# Fitting an antibody to a heavy metal-associated domain

How does a protein grip a surface crowded with carboxylates, each already well served by water? That is the problem posed by this site on a heavy metal-associated domain protein from Eubacteriales, where acidic helix and strand residues lie alongside glycine-containing loops, a histidine and an arginine.

Target: MKKIIKIDGMGCQHCVNRITEALSAIDGVEVLEVSLEDKSATVDVEESITDEILMEAIDEEGFEPIECFLA

Starting antibody Fv: VH: QVQLQESGPGLVAPSQSLSITCTVSGFLLAPAQINWVRQPPGKGLEWLGMIRLGDKTEYNSALKSRLSISKDNSKSQVFLKMNSLHTDDTARYYCARAEGHYLLYWGQGTTVTVSS VL: DIVLTQSPASLSASVGETVTITCRASGNVDNDLAWYQQKQGKSPQLLVYYASYLADGVPSRFSGSGSGTQYSLKINSLQPDDFGSYYCQHYYNTPFTFGGGTKLEIK

In silico complex, binder last:
């Protein structure tokens, strides 16, 4: 299923790369896009992957996960 | 626009406790990482600790036994408490919002003097 | 804890000169290193993040470099506004310690 995470504090391409790597490291998560323009990440996730897992991965890298919802 | 403002007691006696409030605006506090940094007069910057999503905290190892950081997301406020004050705790205290762990937005700081 | 050692502690230079400030870490920080400028009486301001990326609005005469345990901030063609204090900070792991600082004064 596809989910969108809104992210504050993502201001550069290096930030995009850090977020992409963090989310991709989660077993059961495929990163489809991380967009500076939309301030969001779009992922395809297995049913076991909770919003909290996604949001914590972003927060651990020092960025601000605002909300997570179905695409 | 992102803003942070520190408010503290100014003067505090030794052995007492310090409480400083950081009031933020222009962003949601709950998912943000807020750091505390101090600077004694004429000296360098010292990282004190941070609070982030889920009220998770990390502290400077040397000060951990005396520090407590908390927040009230509904009021957009972060609190620094330091117990058992000594005159060496005299400093300007800053709160700062991180982006990728580096400190992009800083408050103006508030000066705390620990003196009898 | 990772300790950052800045060199020099103070530096006198003239407008138009080029200066380099160094930051040595006691362990690998993997480019998780920032540089801050602090003018007298003001809050610090971010100059460089991830060792070499300029923060928005920072003039291109500033540049950061390095890897592993050795990092530098270079300031080309010093301007009057560049005099003040400079701090490195790592954010590889907590605690996110600062270097001791470098005071840059007009000669």
């Amino acid at each position: 299923m596809k989910k969108i995470i809104k992210i504050d504090g993502m201001g550069c391409q290096h930030c995009v790369n850090r977020i992409t790597e963090a989310l991709s490291a989660i077993d059961g998560v495929e990163v489809l896009e991380v967009s500076l323009e939309d301030k969001s990440a779009t992922v395809d996730v297995e049913e076991s992957i909770t919003d909290e897992i996604l949001m914590e991965a972003i927060d651990e890298e020092g960025f601000e996960p605002i909300e997570c919802f179905l695409a | 626009q992102v803003q942070l403002q520190e408010s503290g007691p100014g003067l505090v006696a030794p052995s007492q406790s310090l409480s400083i409030t950081c009031t933020v605006s222009g962003f949601l506090l709950a998912p943000a990482q807020i750091n505390w940094v101090r600077q004694p007069p004429g000296k360098g910057l010292e990282w004190l600790g941070m609070i982030r999503l889920g009220d998770k905290t990390e502290y400077n190892s040397a000060l951990k036994s005396r520090l407590s950081i908390s927040k009230d997301n509904s009021k957009s406020q972060v609190f620094l408490k330091m117990n058992s004050l000594h005159t060496d705790d005299t400093a300007r205290y800053y709160c700062a919002r991180a982006e990728g762990h580096y400190l992009l937005y800083w408050g103006q700081g508030t000066t705390v003097t620990v003196s009898s | 804890d990772i300790v950052l050692t800045q060199s020099p502690a103070s530096l006198s230079a003239s407008v138009g000169e080029t200066v380099t400030i160094t930051c040595r870490a006691s362990g690998n920080v993997d480019n998780d290193l920032a540089w801050y400028q602090q003018k007298q009486g003001k809050s610090p301001q971010l100059l460089v993040y991830y060792a070499s990326y300029l923060a928005d609005g920072v003039p291109s005469r500033f540049s950061g470099s390095g890897s592993g345990t050795q990092y530098s901030l270079k300031i080309n063609s010093l301007q009057p506004d560049d005099f003040g204090s400079y701090y490195c900070q790592h954010y590889y792991n907590t605690p996110f310690t600062f270097g001791g600082g470098t005071k840059l004064e007009i000669k």

All structures here, and all verdicts on stronger, weaker or unchanged binding, are computed rather than measured. Binder residues carry HC or LC for heavy or light chain, and unprefixed residues are the target's. Numbering is sequential along each chain. Each mutant is built from, and compared with, the best design so far, called the baseline.

## 1. HC R97Y/G100F

HC Arg97 forms salt bridges with Asp8 and Glu64, and HC Gly100 hydrogen-bonds to Gly62, backbone to backbone. With HC R97Y/G100F, is binding tightened or loosened?

Result: Greatly loosened, by the look of the prediction. No reliable bound arrangement emerges. Losing the positive charge, crowding the backbone contact, or both could be responsible.

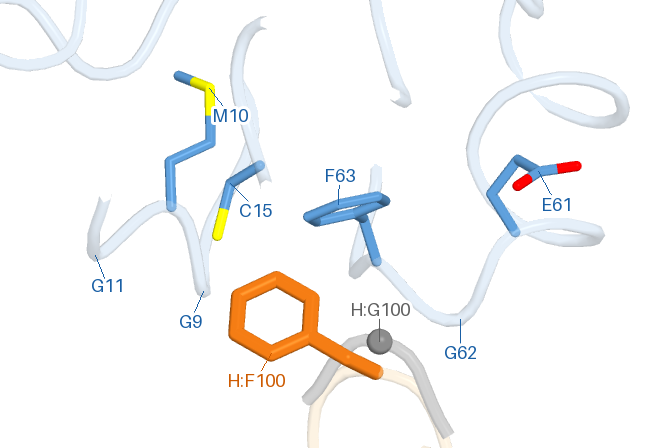
HC G100F near Gly9, Glu61, Gly62 and Phe63, with the old side chain gray, the new one orange and target residues blue. The close-ups each come from a single predicted structure, whose polar contacts are dashed; the text counts only contacts that most of the models share.

## 2. HC R97P/LC Y50L

HC Arg97 pairs with its two acids, while LC Tyr50 rests against His14 and Arg18. Does HC R97P/LC Y50L help or hurt?

Result: It hurts predicted binding badly. The mutant cannot be placed with confidence. Proline removes the charge and may distort the loop, while leucine gives up an aromatic face.

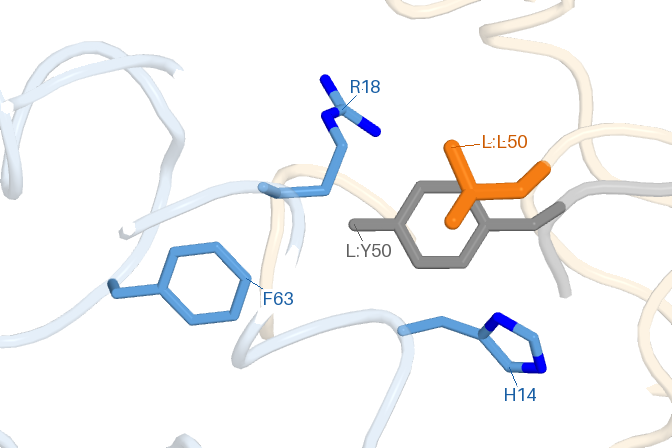
LC Y50L beside His14, Arg18 and Phe63.

## 3. HC D55S/E99H

HC Asp55 has no lasting target contact, and HC Glu99 lies against Gly9. Does the HC D55S/E99H mutant show enhanced affinity over the baseline?

Result: Yes, predicted affinity is greatly enhanced, and both edits carry forward. HC Ser55 still has no steady partner and HC His99 still meets Gly9, so contacts do not explain the gain. Removing two negative charges plausibly eases repulsion from this acidic surface.

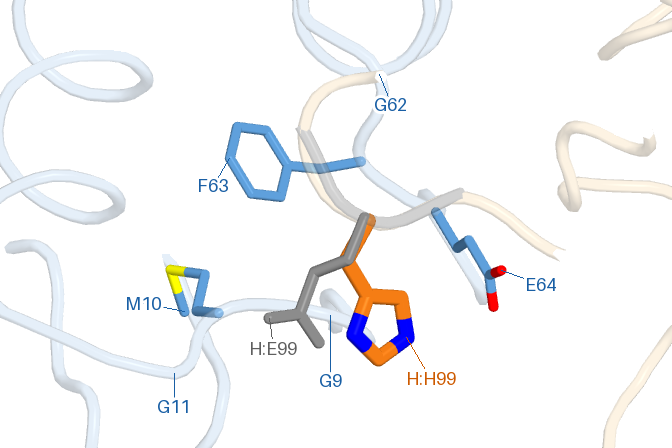
HC E99H near Gly9, Gly62 and Glu64.

## 4. HC L53G/LC Y50H

HC Leu53 touches Met55 and Asp59, with a backbone hydrogen bond to the latter, and LC Tyr50 meets His14. Might the HC L53G/LC Y50H mutant be expected to bind more poorly?

Result: Yes, far poorer binding is expected. The model finds no trustworthy complex. Glycine may sacrifice packing and slacken the loop, though the smaller light-chain ring could also contribute.

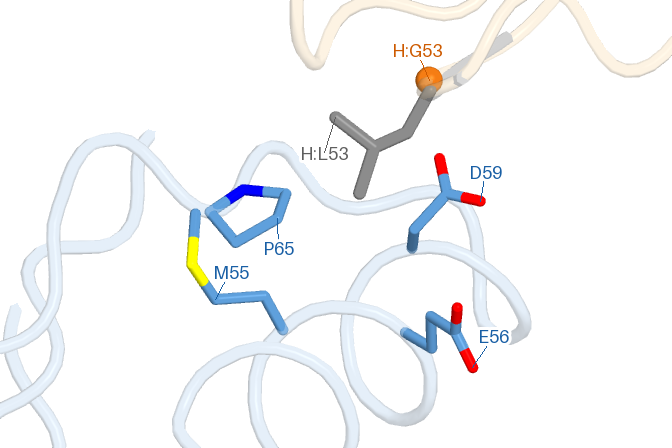
HC L53G, superimposed on the baseline's pose, with Met55, Glu56, Asp59 and Pro65.

## 5. HC L53R/LC D32E

HC Leu53 sits against Met55 and Asp59, and LC Asp32 forms a salt bridge with Arg18. Is binding preserved in the HC L53R/LC D32E mutant?

Result: Yes, essentially preserved in the prediction, so the baseline stays. HC Arg53 pairs with Glu52 and Glu56 and touches Met55, Asp59 and Pro65. LC Glu32 lets go of Arg18, which gains a backbone hydrogen bond from HC Gly100. Gains and losses may cancel.

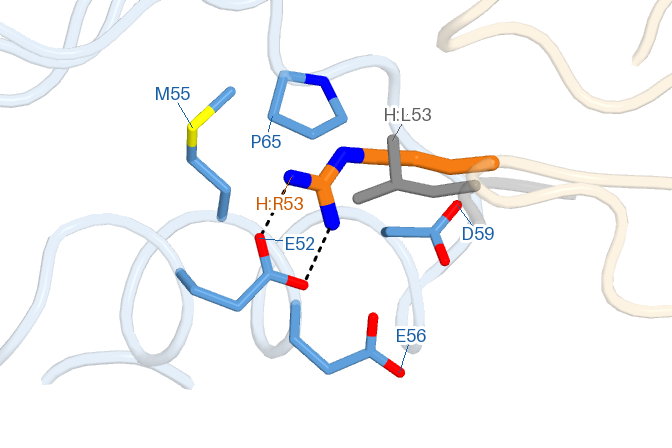
HC L53R among Glu52, Met55, Glu56, Asp59 and Pro65.

## 6. HC G54K/Y102I

HC Gly54 has no steady partner, and HC Tyr102 only grazes Cys15. Does the HC G54K/Y102I mutant gain or lose affinity against the baseline, and why?

Result: It gains predicted affinity, and both edits are kept. HC Lys54 brushes Glu52, HC Ile102 makes no lasting contact, and HC Lys56 adds a salt bridge to Asp59. Extra positive charge near the acidic helix is a likely reason, although the edits are not tested separately.

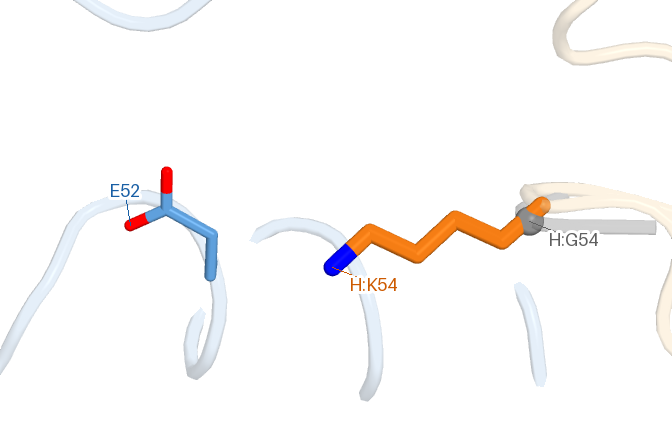
HC G54K beside Glu52.

## 7. HC K56R/LC Y49F

HC Lys56 pairs with Glu56 and Asp59, while the framework residue LC Tyr49 leans on Cys12. With HC K56R/LC Y49F, is binding tightened or loosened?

Result: Seemingly neither, as computed, and the baseline stands. HC Arg56 keeps only the Glu56 bridge but also lies against that residue, and LC Phe49 retains Cys12. Conserving the charge and the ring appears sufficient.

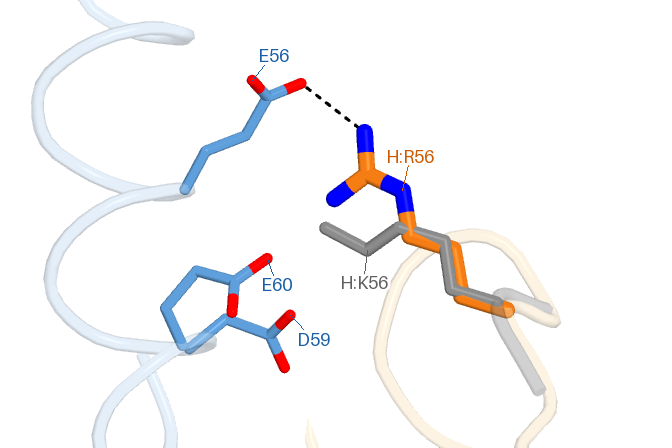
HC K56R with Glu56, Asp59 and Glu60.

## 8. HC A32Y/Q33K

In the first heavy-chain binding loop, HC Ala32 contacts Glu64, and HC Gln33 skims Gly62 and Glu64. Does HC A32Y/Q33K help or hurt?

Result: It hurts predicted binding. HC Tyr32 hydrogen-bonds to Asp8 and touches Glu64 and Ile66. HC Lys33 bridges Asp59 and Glu64 and bonds to the target backbone. Yet HC Leu28, HC Pro31 and HC Arg52 lose their packing against Ile66, Glu64 and Asp59, respectively. Perhaps the larger side chains disturb their neighbours more than the new bonds repay.

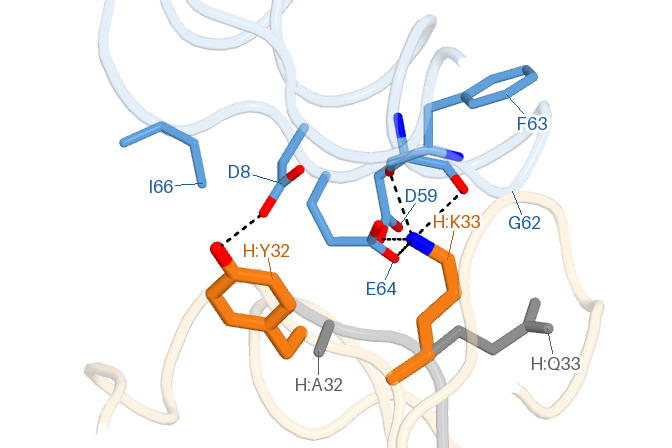
HC A32Y/Q33K near Asp8, Asp59, Glu64 and Ile66.

## 9. HC P31N/L53K

HC Pro31 rests on Glu64 and Pro65, and HC Leu53 holds Asp59 through packing and a backbone hydrogen bond. Does the HC P31N/L53K mutant show enhanced affinity?

Result: No, predicted affinity is diminished. HC Asn31 keeps only Pro65, and HC Lys53 touches Asp59 and Pro65 without forming a salt bridge. Bridges from HC Arg52 to Glu60 and HC Lys56 to Asp59 disappear. Those losses, or the loss of proline's rigidity, may outweigh the added charge.

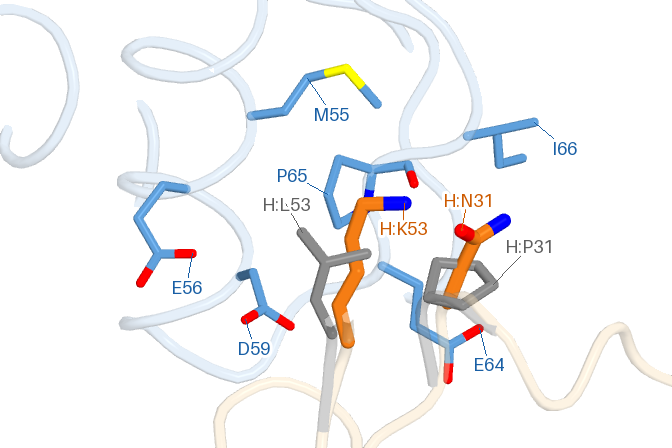
HC P31N/L53K with Asp59, Glu64 and Pro65.

## 10. HC G100F/LC Y49R

HC Gly100 bonds to the Gly62 backbone, and LC Tyr49 covers Cys12. Might the HC G100F/LC Y49R mutant be expected to bind more poorly?

Result: Yes, much poorer binding is expected. HC Phe100 keeps the bond and reaches His14, Arg18, Glu61 and Phe63, but HC His101 loses its hydrogen bond to the Glu60 backbone. LC Arg49 merely grazes Gly11 and Cys12. Loop strain and weaker packing at Cys12 are both plausible causes.

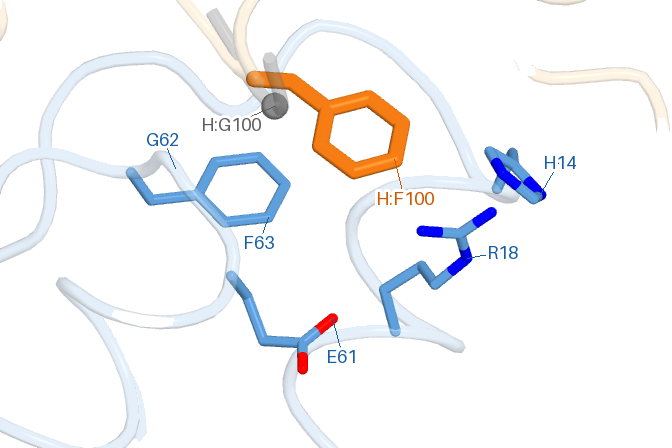
HC G100F among His14, Arg18, Glu61, Gly62 and Phe63.

## 11. HC L53V/R97D

HC Leu53 engages Asp59, and HC Arg97 spans Asp8 and Glu64. Is binding preserved in the HC L53V/R97D mutant?

Result: No, predicted binding is sharply reduced. HC Val53 still touches Asp59 but lacks the backbone bond. HC Asp97 loses both salt bridges and puts a negative charge beside Glu64, which is probably costly whatever the valine contributes.

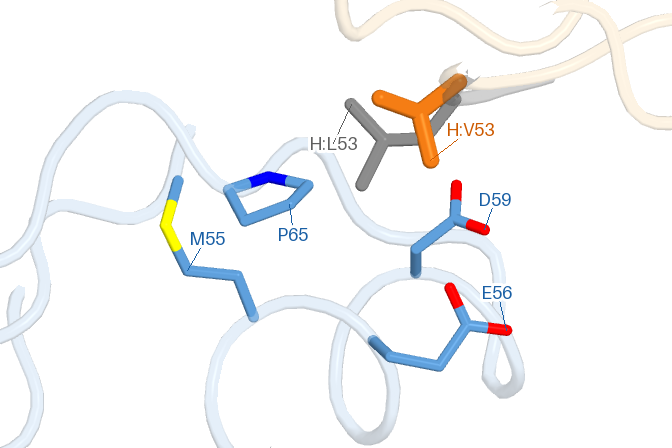
HC L53V near Met55, Glu56, Asp59 and Pro65.

## 12. LC D32R/Y50F

LC Asp32 pairs with Arg18, and LC Tyr50 lies against His14. Does the LC D32R/Y50F mutant gain or lose affinity, and why?

Result: It loses a great deal of predicted affinity. LC Phe50 retains His14, whereas LC Arg32 finds no steady partner. Repulsion from Arg18 is a reasonable suspect, since even an acidic target has positive patches.

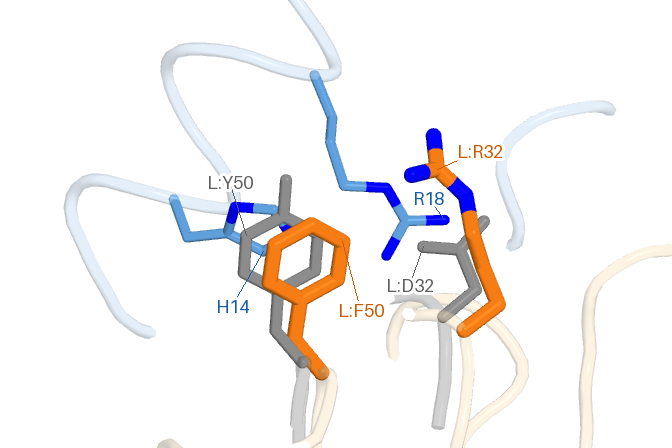
LC D32R/Y50F beside His14 and Arg18.

## 13. HC R97W/LC Y91N

HC Arg97 bridges the strand residues Asp8 and Glu64, while LC Tyr91 just reaches Arg18. With HC R97W/LC Y91N, is binding tightened or loosened?

Result: Greatly loosened, according to the model. HC Trp97 touches and hydrogen-bonds to Glu64, and LC Asn91 makes no lasting contact. A neutral donor probably cannot replace a cation shared between two acids, although the light-chain edit may add to the loss.

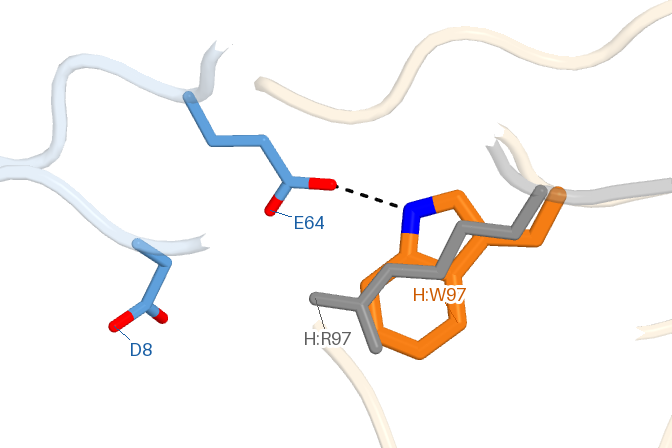
HC R97W with Asp8 and Glu64.

## 14. HC L28I/K54D

HC Leu28 rests on Ile66, and HC Lys54 lightly touches Glu52. Does HC L28I/K54D help or hurt?

Result: It hurts severely in the prediction. Without a dependable complex, there are no new contacts to read. Aspartate facing the acidic helix would likely be repelled, and isoleucine's different branching might also alter its loop.

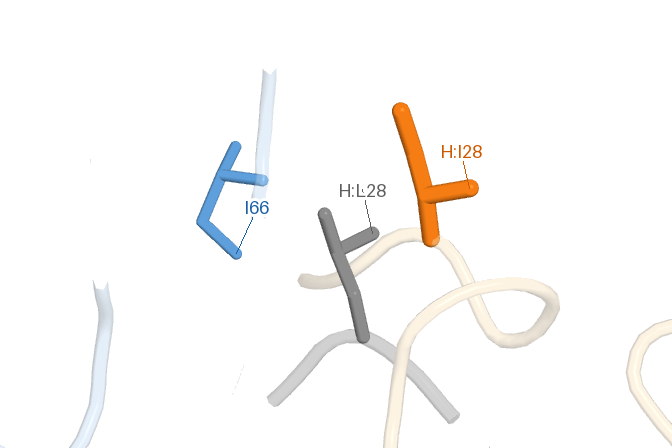
HC L28I beside Ile66.

## 15. HC L53W/A98S

HC Leu53 contacts only Asp59 in this baseline, and HC Ala98 skims Gly62 and Glu64. Does the HC L53W/A98S mutant show enhanced affinity?

Result: Yes, predicted affinity is enhanced, and both edits join the baseline. HC Trp53 spreads across Glu52, Met55, Glu56, Asp59 and Pro65, while HC Ser98 remains marginal. HC Gln33 gains hydrogen bonds to Asp59, though HC Leu28 leaves Ile66. The broad indole plausibly covers the helix better, but serine may contribute indirectly.

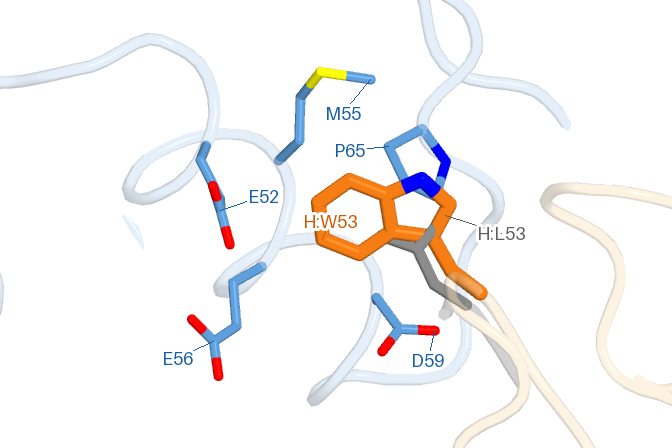
HC L53W among Glu52, Met55, Glu56, Asp59 and Pro65.

## 16. HC H99K/LC D32Y

HC His99 sits on Gly9, and LC Asp32 pairs with Arg18. Might the HC H99K/LC D32Y mutant be expected to bind more poorly?

Result: Yes, far poorer binding is expected. HC Lys99 still meets Gly9, and LC Tyr32 trades the Arg18 salt bridge for packing. Mutant 5 loses that bridge without a net penalty, so the trouble here may be removing the negative charge altogether, or a poorer fit of lysine against the glycine loop.

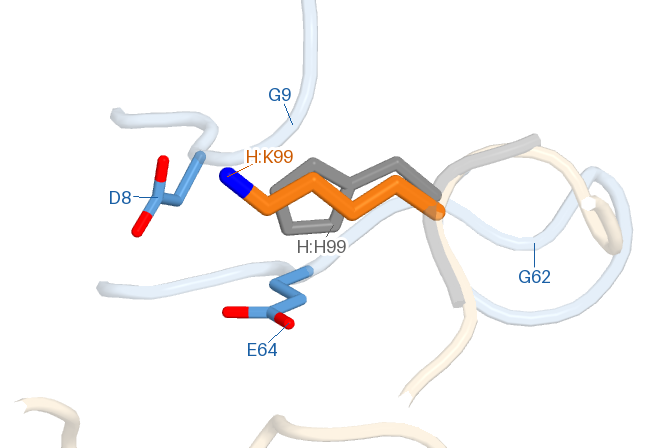
HC H99K near Asp8, Gly9, Gly62 and Glu64.

## 17. HC P31K/LC Y91F

HC Pro31 now lies along Glu64, Pro65 and Ile66, and LC Tyr91 brushes Arg18. Is binding preserved in the HC P31K/LC Y91F mutant?

Result: No, predicted binding is reduced. HC Lys31 hydrogen-bonds to the backbone of Pro65 and Ile66, and LC Phe91 has no steady contact. Proline's compact packing may be worth more than these bonds, even with a new bridge from HC Lys54 to Glu56.

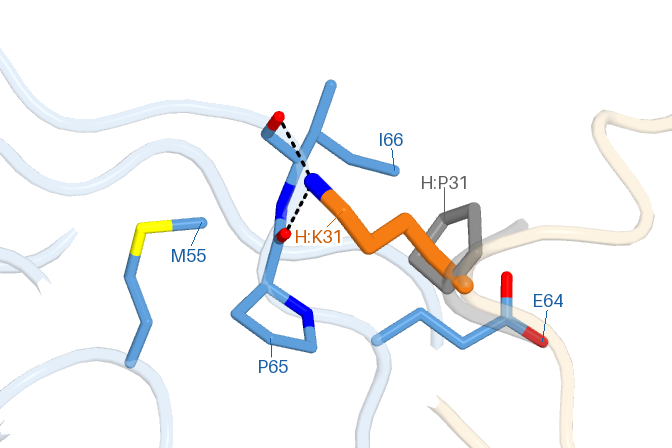
HC P31K with Glu64, Pro65 and Ile66.

## 18. LC Y49H/Y50F

LC Tyr49 contacts Cys12, and LC Tyr50 contacts His14. Does the LC Y49H/Y50F mutant gain or lose affinity, and why?

Result: Neither; predicted affinity is conserved, and the baseline stays. LC His49 only grazes Cys12, while LC Phe50 keeps His14. Both hydroxyls seem dispensable, which strengthens the suspicion against LC D32R in mutant 12.

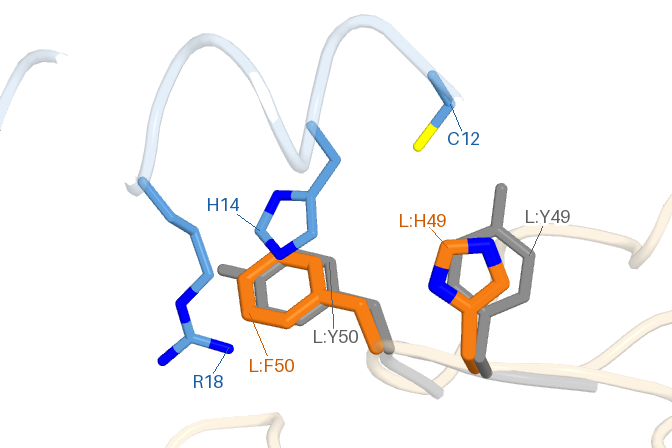
LC Y49H/Y50F near Cys12, His14 and Arg18.

## The final design and its lessons

The best design is mutant 15, carrying HC L53W/G54K/D55S/A98S/E99H/Y102I with an unchanged light chain. It is predicted to bind far better than the start, and its interface is modelled with confidence.

Final sequence: VH: QVQLQESGPGLVAPSQSLSITCTVSGFLLAPAQINWVRQPPGKGLEWLGMIRWKSKTEYNSALKSRLSISKDNSKSQVFLKMNSLHTDDTARYYCARSHGHILLYWGQGTTVTVSS VL: DIVLTQSPASLSASVGETVTITCRASGNVDNDLAWYQQKQGKSPQLLVYYASYLADGVPSRFSGSGSGTQYSLKINSLQPDDFGSYYCQHYYNTPFTFGGGTKLEIK

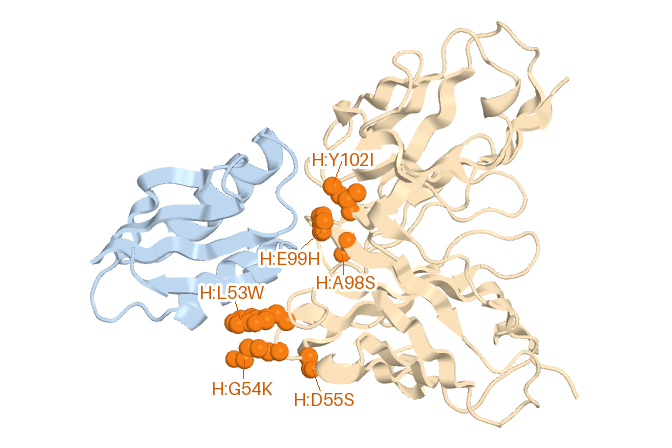
The final complex, with the target pale blue, the binder pale orange and side chains that differ from the start as orange spheres.

What, then, does this target want? Because the edits come in pairs, each preference is an inference. Along the acidic helix, the predictions favor a broad aromatic, HC Trp53, surrounded by cations: HC Arg52, HC Lys54 and HC Lys56, which together pair with Glu52, Glu56 and Asp59. HC Gln33 adds hydrogen bonds. Against the strands, they favor compact HC Pro31 and positive HC Arg97; every mutant replacing that arginine fares far worse.

At the target's loops, the predictions favor HC His99 and a small HC Gly100, with HC His101 also bonding to the Gly62 backbone. On the light chain, they favor an acid at LC 32 near Arg18 and rings at LC 49 and LC 50 against Cys12 and His14.

They argue against acids facing the acidic surface, a cation facing Arg18, and bulk at HC 32, HC 33 or HC 100 that gains contacts at its neighbours' expense.